User: The target is the bacterial lipopolysaccharide export system ATP-binding protein LptB.

Target sequence: MAVIQATGLRKQYGSREVVCGVSLNVKQGEIVGLLGPNGAGKTTTFYMLIGIVKPNAGEVQLDDLSISDWPLHERARIGLSYLPQESSVFKKLTVTQNLQMILEHVGLSKKAQQARAQELLEEFGITHIADSYAMHLSGGERRRLEIARALIRAPKFILLDEPFAGIDPLAVDDIQEIIKKLRDKGIGVLISDHNVRETLNICDRAYLVYEGRVILEGTPEAIVADPKARSVYLGEGFCL

Starting minibinder: DIEEEFEEAVEELAKYEGEELGRKVLKLQKEVKKLYKDEEEYKDFLRALKPYVRMPPLMPSIKFLKKYLKHLQ

Computed backbone of the complex, before any changes:
């Protein structure tokens, strides 16, 4: 079971230190939430784990291997997958074609590629739209397709950037269930999202980042009950 | 600006995966720009491809992309 470990991460832009010694970890087989208000350093921390932003200090490790200086594409080679908030589907290709574009170069025969595509379509509940162009998908259907594509290379970790953004409220439960499925497959999941309730409802534990620091780590229940978290982030009336 | 972000991602790709691949991706970008008369559709293509340029093991082959671009004409 692999672990991503960040230790003492710092990041400064000009005179402003936006991340001030953040430590966290994500284990395979768990869903971890990264929470915090806008400007707290949450997004910058997330991007330092992905390899898009280079830390000024601290270390990122996968187990015993330091990957702090590795760009995203090198981290991807050892099993770290990143799903951006922005749509990554090819709108003028069908749902099946969006899967095929990745499957063509994973070393499978055409028959095996077709079987794998069908398996993914069924697993993610998008078989009924397999021949639809991706431009016609709902936000929830698009997100399911994006996650299905990420599974083709069997990642150890998936880092989800704002997975609930732009998702119809009626479809949120479906996306949450898919994310839980990833965990149940033994994938480590890190979620950074502004939708606090939706994130807390599915994560096993979370980190609350405030003013560039982790001020709390715990289960969703512990986070919601914590007086500091309620005072600076959730609001005193917050309930799951 | 998505064009600027995409080109920055391609510079990074070229640095770590090779100048030849970077040039092929930039050539593809120019071809796509000519094919998509609607500027927003062109930008959507760049948005879809940019994450894969940053994660080459997941990137679609240039051959595959060119095949589908020909069918869009």
């Amino acid at each position: 079971m692999a672990v991503i470990q960040a230790t003492g991460l710092r990041k400064q832009y000009g005179s402003r230190e936006v991340v001030c010694g953040v430590s966290l970890n994500v284990k395979q087989g768990e869903i971890v939430g990264l929470l915090g208000p806008n400007g707290a350093g949450k997004t910058t921390t997330f991007y330092m784990l992905i390899g898009i932003v280079k830390p000024n200090a601290g270390e990122v490790q996968l187990d015993d291997l330091s990957i702090s200086d590795w760009p995203l594409h090198e981290r991807a080679r050892i099993g770290l997958s990143y799903l951006p908030q922005e749509s990554s589907v090819f709108k003028k290709l069908t749902v099946t074609q969006n899967l095929q574009m990745i499957l063509e170069h994973v070393g499978l025969s055409k028959k095996a590629q077709q079987a794998r595509a069908q398996e993914l379509l069924e697993e993610f509940g998008i078989t009924h739209i397999a021949d639809s162009y991706a431009m016609h998908l709902s936000g929830g259907e698009r997100r399911r397709l994006e996650i299905a594509r990420a599974l083709i290379r069997a990642p150890k970790f998936i880092l989800l950037d704002e997975p609930f953004a732009g998702i119809d409220p009626l479809a949120v439960d479906d996306i949450q269930e898919i994310i839980k499925k990833l965990r149940d497959k033994g994938i480590g999941v890190l979620i950074s999202d502004h939708n606090v309730r939706e994130t807390l409802n599915i994560c096993d534990r979370a980190y609350l980042v405030y003013e560039g620091r982790v001020i709390l780590e715990g289960t969703p229940e512990a986070i919601v009950a914590d007086p500091k978290a309620r005072s600076v982030y959730l609001g005193e009336g917050f309930c799951l | 600006d998505i064009e600027e972000e995409f080109e920055e991602a391609v510079e990074e790709l070229a640095k770590y995966e090779g100048e030849e691949l970077g040039r092929k991706v930039l050539k593809l970008q120019k071809e796509v720009k000519k094919l998509y008369k609607d500027e927003e559709e062109y930008k959507d293509f760049l948005r879809a491809l940019k994450p894969y340029v940053r994660m080459p093991p997941l990137m679609p082959s240039i051959k595959f992309l060119k095949k589908y671009l020909k069918h869009l004409q």

Advisor: Every structure and binding outcome here is predicted, not measured.

User: Does the binder mutation Met55→Phe improve or worsen binding?

Advisor: Neither; it is predicted to be neutral. In helix 3, the ring keeps methionine's packing against target Leu72, Ala76 and Tyr82 but loses Ser81. Either hydrophobic side chain seems acceptable, and the starting design remains the incumbent.

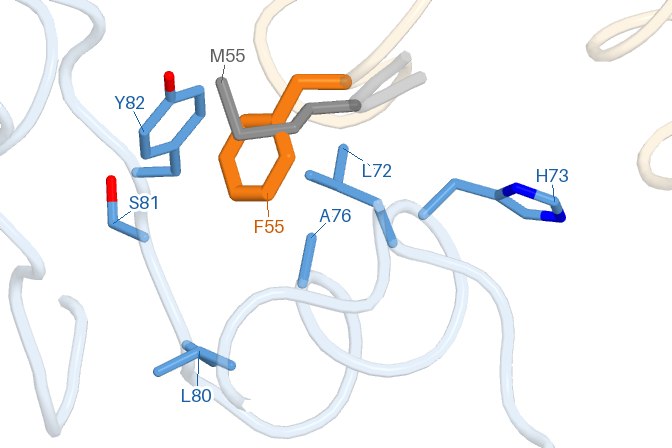
Met55→Phe, with the old side chain gray, the new one orange, and target residues including Leu72, Ala76 and Tyr82 blue. Throughout, dashed lines are the polar contacts of just the one model drawn; the text follows the consensus of the predictions, so the two can differ.

User: Does Tyr36→Trp reduce the binder's hold?

Advisor: No, the modelled hold is about the same. Both rings rest against target Lys92 from a binder loop, so the larger apparently adds little. Tyr36 stays.

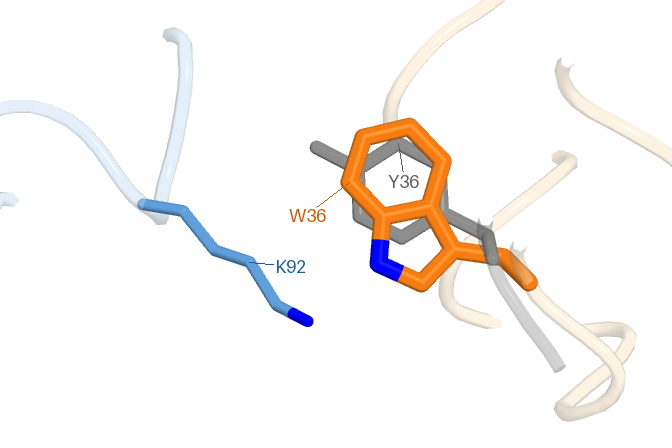
Tyr36→Trp beside target Lys92.

User: True or false: compared with the incumbent, Glu17→Tyr changes binding very little.

Advisor: True, as predicted. This helix 1 position still touches target His73 and trades a salt bridge with target Arg77 for a hydrogen bond to that histidine. The exchange may roughly cancel, and Glu17 stays.

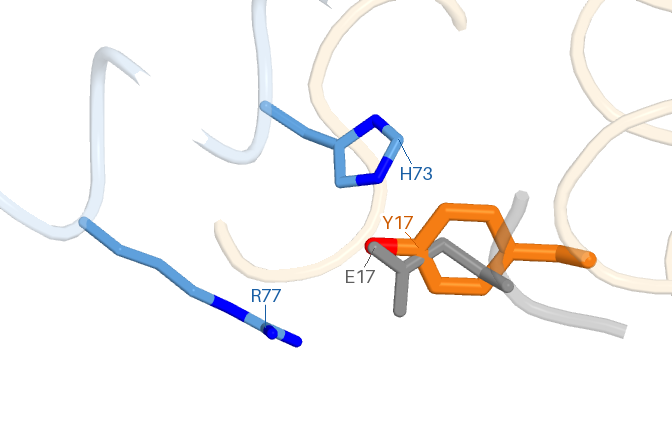
Glu17→Tyr with target His73 and Arg77.

User: Can you tell me whether Tyr36→Leu/Asp44→Leu improves or worsens binding?

Advisor: It worsens predicted binding and is dropped. Leucine cannot reproduce the salt bridge from Asp44, in helix 3, to target Lys91, and Tyr36's packing on target Lys92 may also suffer. The mutant cannot be placed reliably, however, so the cause is uncertain.

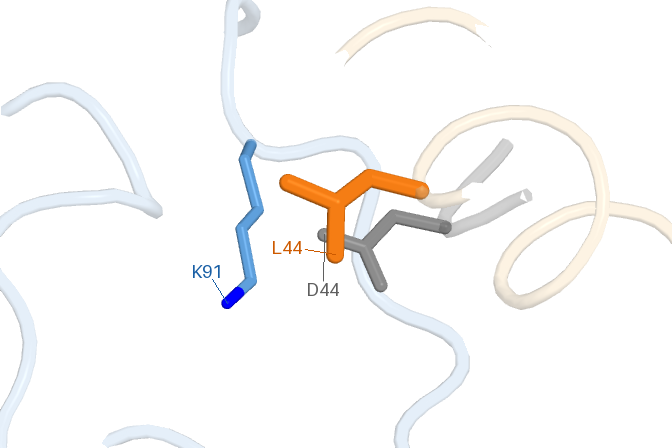
Asp44→Leu beside target Lys91.

User: Does Tyr16→Arg loosen the hold?

Advisor: No, the computed hold is similar, though the mutant's pose is uncertain. Tyr16, in helix 1, lies against target Pro71 and His73; what arginine touches is unclear. The incumbent stands.

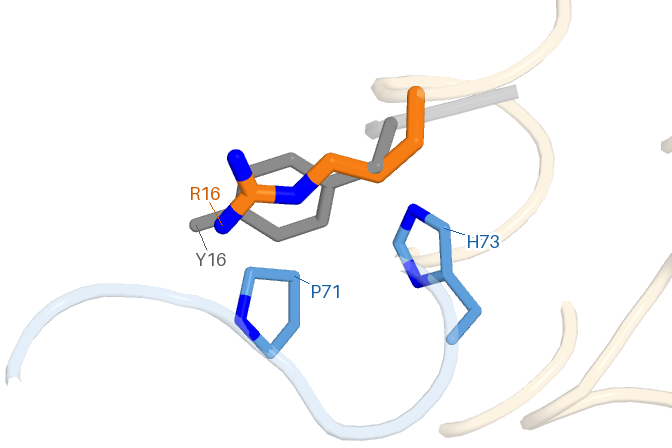
Tyr16→Arg with target Pro71 and His73.

User: True or false: Pro56→Met makes little difference.

Advisor: False; predicted binding improves, making this the incumbent. Proline packed against target His73, whereas methionine only grazes it and Arg77, which hardly explains the gain. Removing proline may let the end of helix 3 resettle; elsewhere, binder Leu69 now reaches target Lys92 and Leu93.

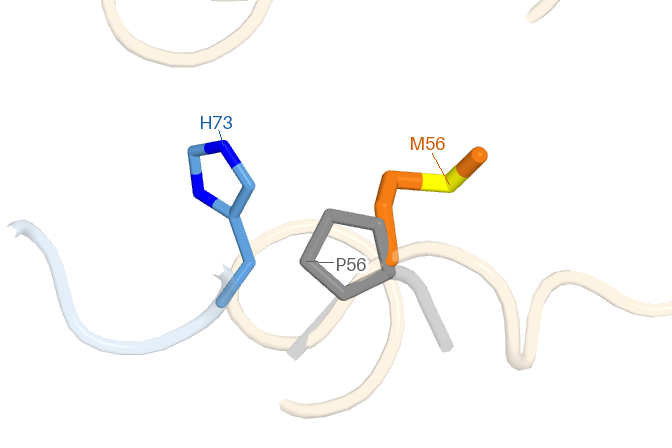
Pro56→Met beside target His73.

User: Does Pro51→His improve or worsen binding?

Advisor: It greatly improves predicted binding and is kept. Proline touched target Pro84; histidine also reaches Tyr82 and Ser88. Binder Tyr52 switches its hydrogen bond from target Arg149 to His105. Broader packing and relief of a proline's strain within helix 3 may both contribute.

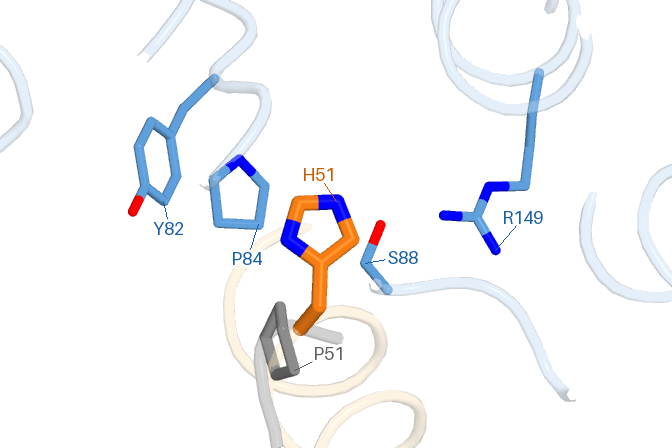
Pro51→His among target Tyr82, Pro84, Ser88 and Arg149.

User: Does Phe45→Thr reduce the hold?

Advisor: Yes, the predicted hold falls sharply, so Phe45 stays in helix 3. Threonine still touches target Phe90, but is probably a poor substitute for an aromatic ring, and it favors helices less. Binder His71 also loses its packing against target Lys92 and Tyr133.

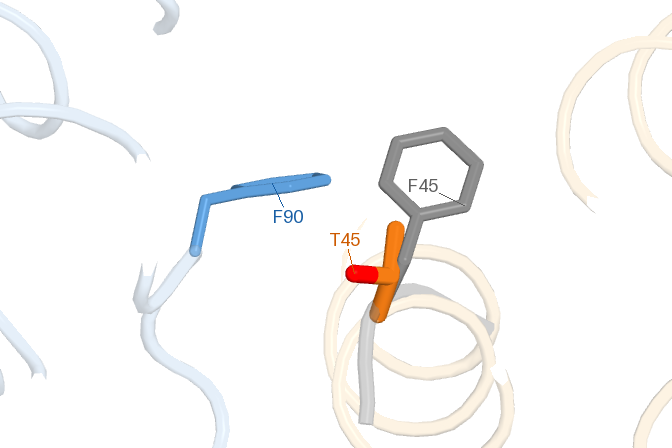
Phe45→Thr beside target Phe90.

User: True or false: His51→Ala/Met56→Gly changes binding very little.

Advisor: False; modelled binding deteriorates, and the incumbent stands. Alanine gives up histidine's packing and merely brushes target Ser88. Met56, which in the incumbent now lies against target Ile102, His105 and Arg153, gives way to a glycine that scarcely meets the target. Either loss could be responsible.

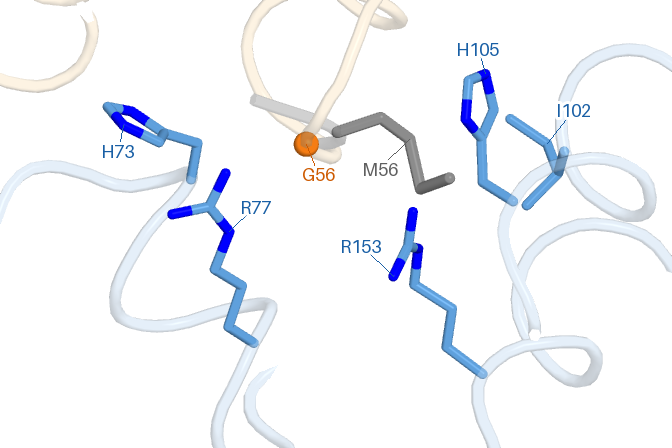
Met56→Gly with target His73, Arg77, Ile102, His105 and Arg153.

User: Is binding better or worse with Asp44→Thr/Tyr52→Ser?

Advisor: Far worse in the prediction, so neither is kept. Thr44 touches target Lys91 without the salt bridge. Tyr52 packed against target Phe90, Met101 and Ile102 and hydrogen-bonded to His105, while serine only skims Phe90. The effects of lost charge and lost bulk cannot be separated here.

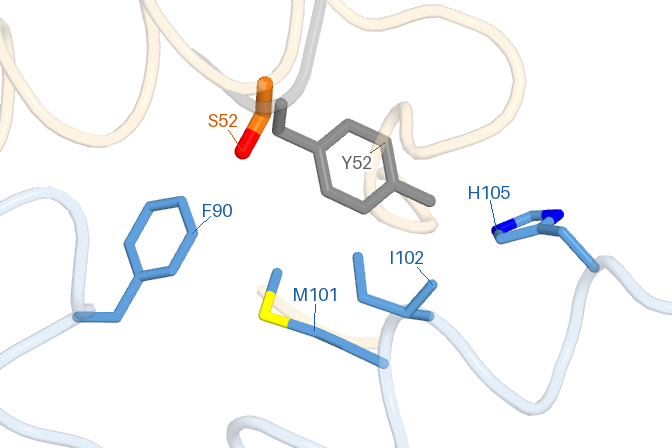
Tyr52→Ser with target Phe90, Met101, Ile102 and His105.

User: Does Tyr16→Arg/Pro57→Gly weaken the hold?

Advisor: No, the predicted hold becomes firmer, and both join the incumbent. Arg16 keeps target His73 but loses Pro71, while loop residue 57 largely withdraws from that histidine. Binder Leu49 regains contact with target Phe90, perhaps helped by a more flexible loop. Arg16 alone looked neutral, but in an earlier design, so neither mutation can take sole credit.

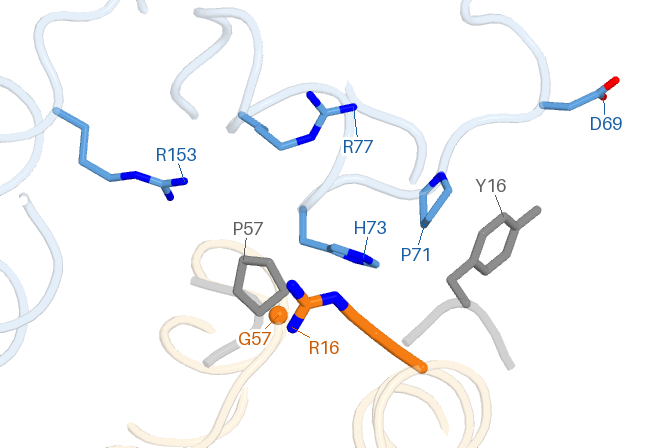
Tyr16→Arg/Pro57→Gly with target Asp69, Pro71, His73, Arg77 and Arg153.

User: True or false: Gly57→Ser leaves binding much the same.

Advisor: False; computed binding deteriorates, so Gly57 stays. Serine makes fuller contact with target His73, yet binder Arg54 and Met55 lose target Ile52 and Ser81, respectively. The loop may prefer a backbone shape that glycine adopts more easily than serine or proline.

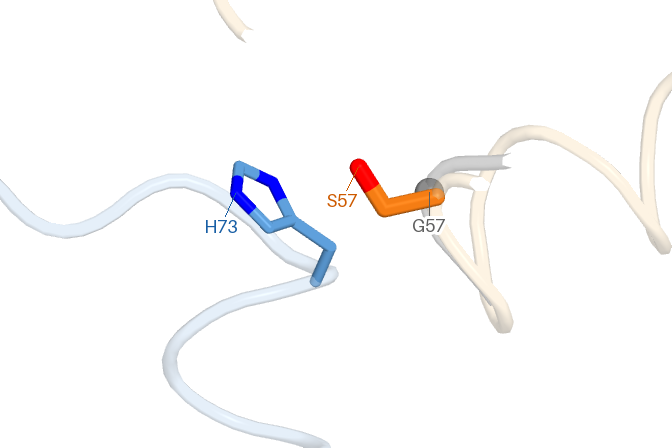
Gly57→Ser beside target His73.

User: Does Met56→Gln/Ser61→Lys improve or worsen binding?

Advisor: It worsens predicted binding and is set aside. Gln56 keeps target Ile102 and hydrogen-bonds to Arg153, but loses His105. In the binder loop, Lys61 replaces serine's hydrogen bonds to target Glu104 with a salt bridge. The new polar contacts apparently fail to repay the losses, though either mutation could be at fault.

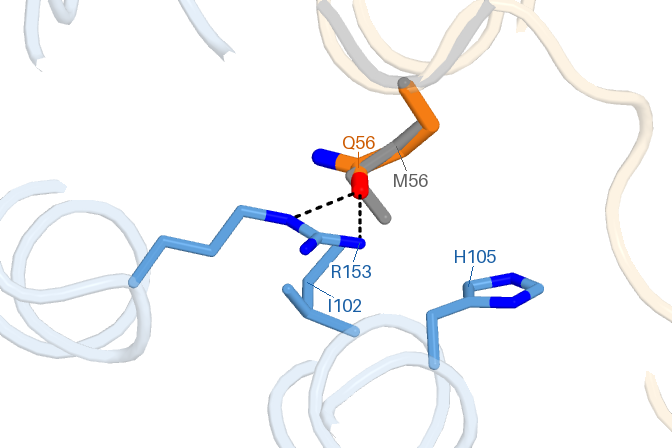
Met56→Gln with target Ile102, His105 and Arg153.

User: Does Ser61→Asp reduce the hold?

Advisor: Yes, the modelled hold is reduced, and Ser61 stays. The backbone hydrogen bond to target Glu104 survives, but the side-chain bond gives way to neighboring negative charges, which probably repel.

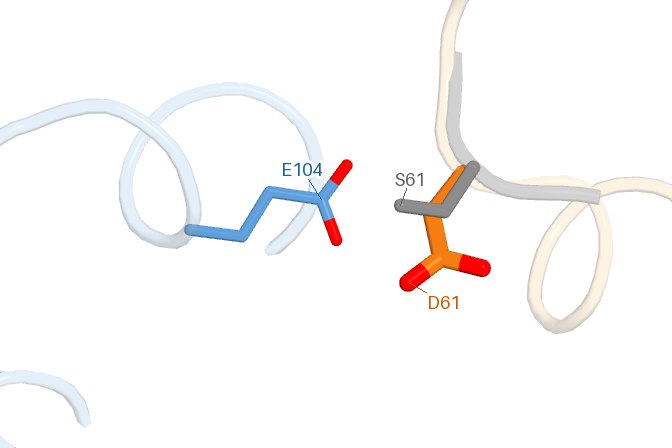
Ser61→Asp beside target Glu104.

User: True or false: against the incumbent, Tyr52→Gln changes binding very little.

Advisor: True, by prediction, so Tyr52 remains. Glutamine retains packing on target Phe90 and Met101, loses Ile102, and hydrogen-bonds to Arg149 instead of His105 and the Met101 backbone. A ring seems dispensable if the side chain can still reach this patch and find a polar partner.

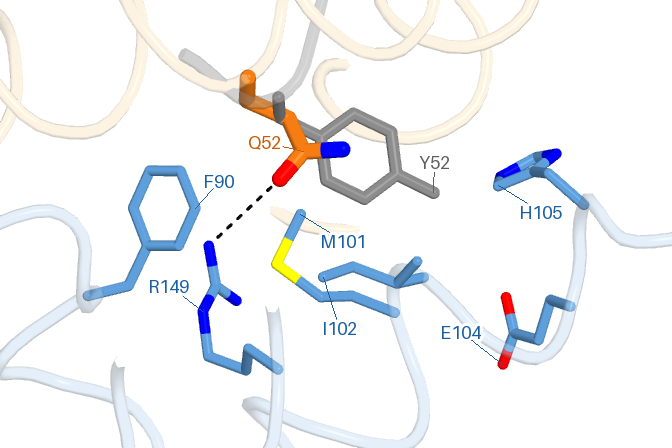
Tyr52→Gln with target Phe90, Met101, Ile102, His105 and Arg149.

User: Can you tell me whether Arg16→Lys helps or hurts binding?

Advisor: It hurts predicted binding, so Arg16 stays. Lysine forms a salt bridge with target Glu74 but leaves His73, and binder His51 loses target Tyr82. Flat groups, as in arginine or tyrosine, may suit the target's histidine better.

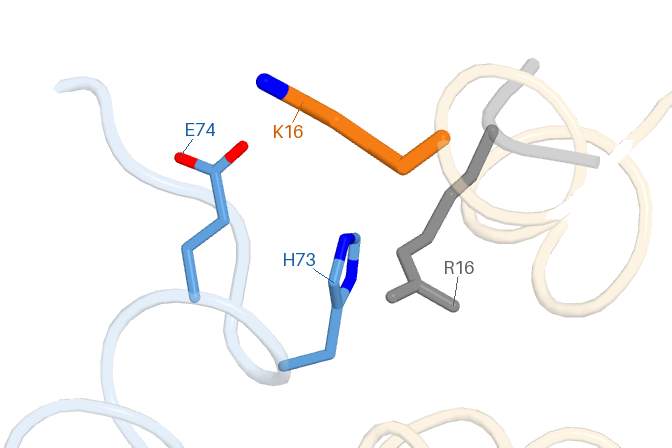
Arg16→Lys with target His73 and Glu74.

User: Does Glu41→Ile/His51→Val loosen the hold?

Advisor: Yes, the predicted hold is much weaker, and the pair is rejected. In helix 3, Ile41 replaces a salt bridge to target Lys92 with packing, while Val51 keeps target Pro84 and Ser88 but misses Tyr82. Binder Arg54 also loses its backbone hydrogen bond to target His73. Each mutation's share is unresolved.

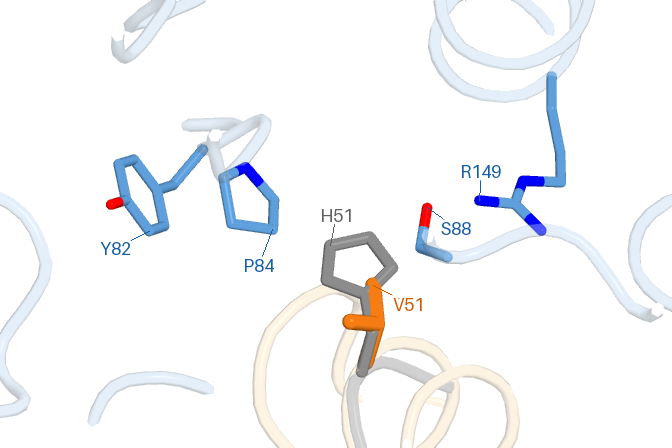
His51→Val among target Tyr82, Pro84, Ser88 and Arg149.

User: Which design is best overall?

Advisor: The incumbent carrying Tyr16→Arg/Pro51→His/Pro56→Met/Pro57→Gly, which is predicted to bind far better than the start.

Final sequence: DIEEEFEEAVEELAKREGEELGRKVLKLQKEVKKLYKDEEEYKDFLRALKHYVRMMGLMPSIKFLKKYLKHLQ

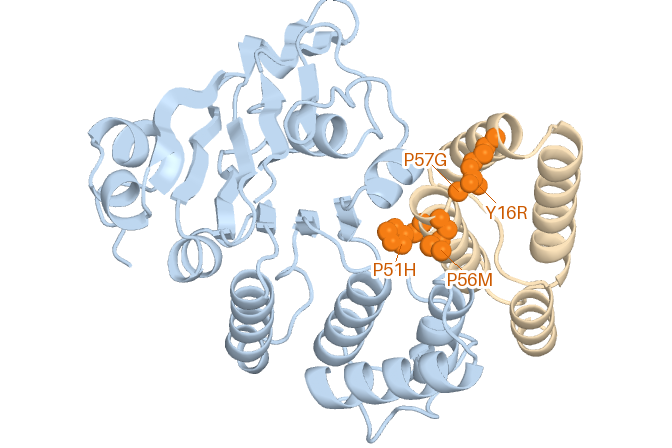
The final complex, with the target pale blue, the binder pale orange and the side chains that differ from the start as orange spheres.

User: What does this target want from a binder?

Advisor: The predictions favor an interface centered on binder helix 3. The clearest preferences are histidine at 51, spanning target Tyr82, Pro84 and Ser88, and methionine at 56, against target Ile102, His105 and Arg153. Position 52 accepts tyrosine or glutamine reaching target Phe90 and Met101, and 55 accepts methionine or phenylalanine. Phenylalanine is favored over threonine at 45, although its contact with target Phe90 is absent from the final model.

Around this center, they favor glycine at 57, serine at 61 facing target Glu104, and arginine over lysine at 16. Acidic residues at 41 and 44, paired with target Lys92 and Lys91, look worth keeping, though they were changed only in double mutants. In helix 4, Phe64 and Tyr68 cover the surface around target Leu93, but their preferences are untested.

The predictions argue against restoring the replaced prolines, putting negative charge beside target Glu104, or shrinking the central side chains. They also suggest that a new salt bridge need not repay lost packing or hydrogen bonds.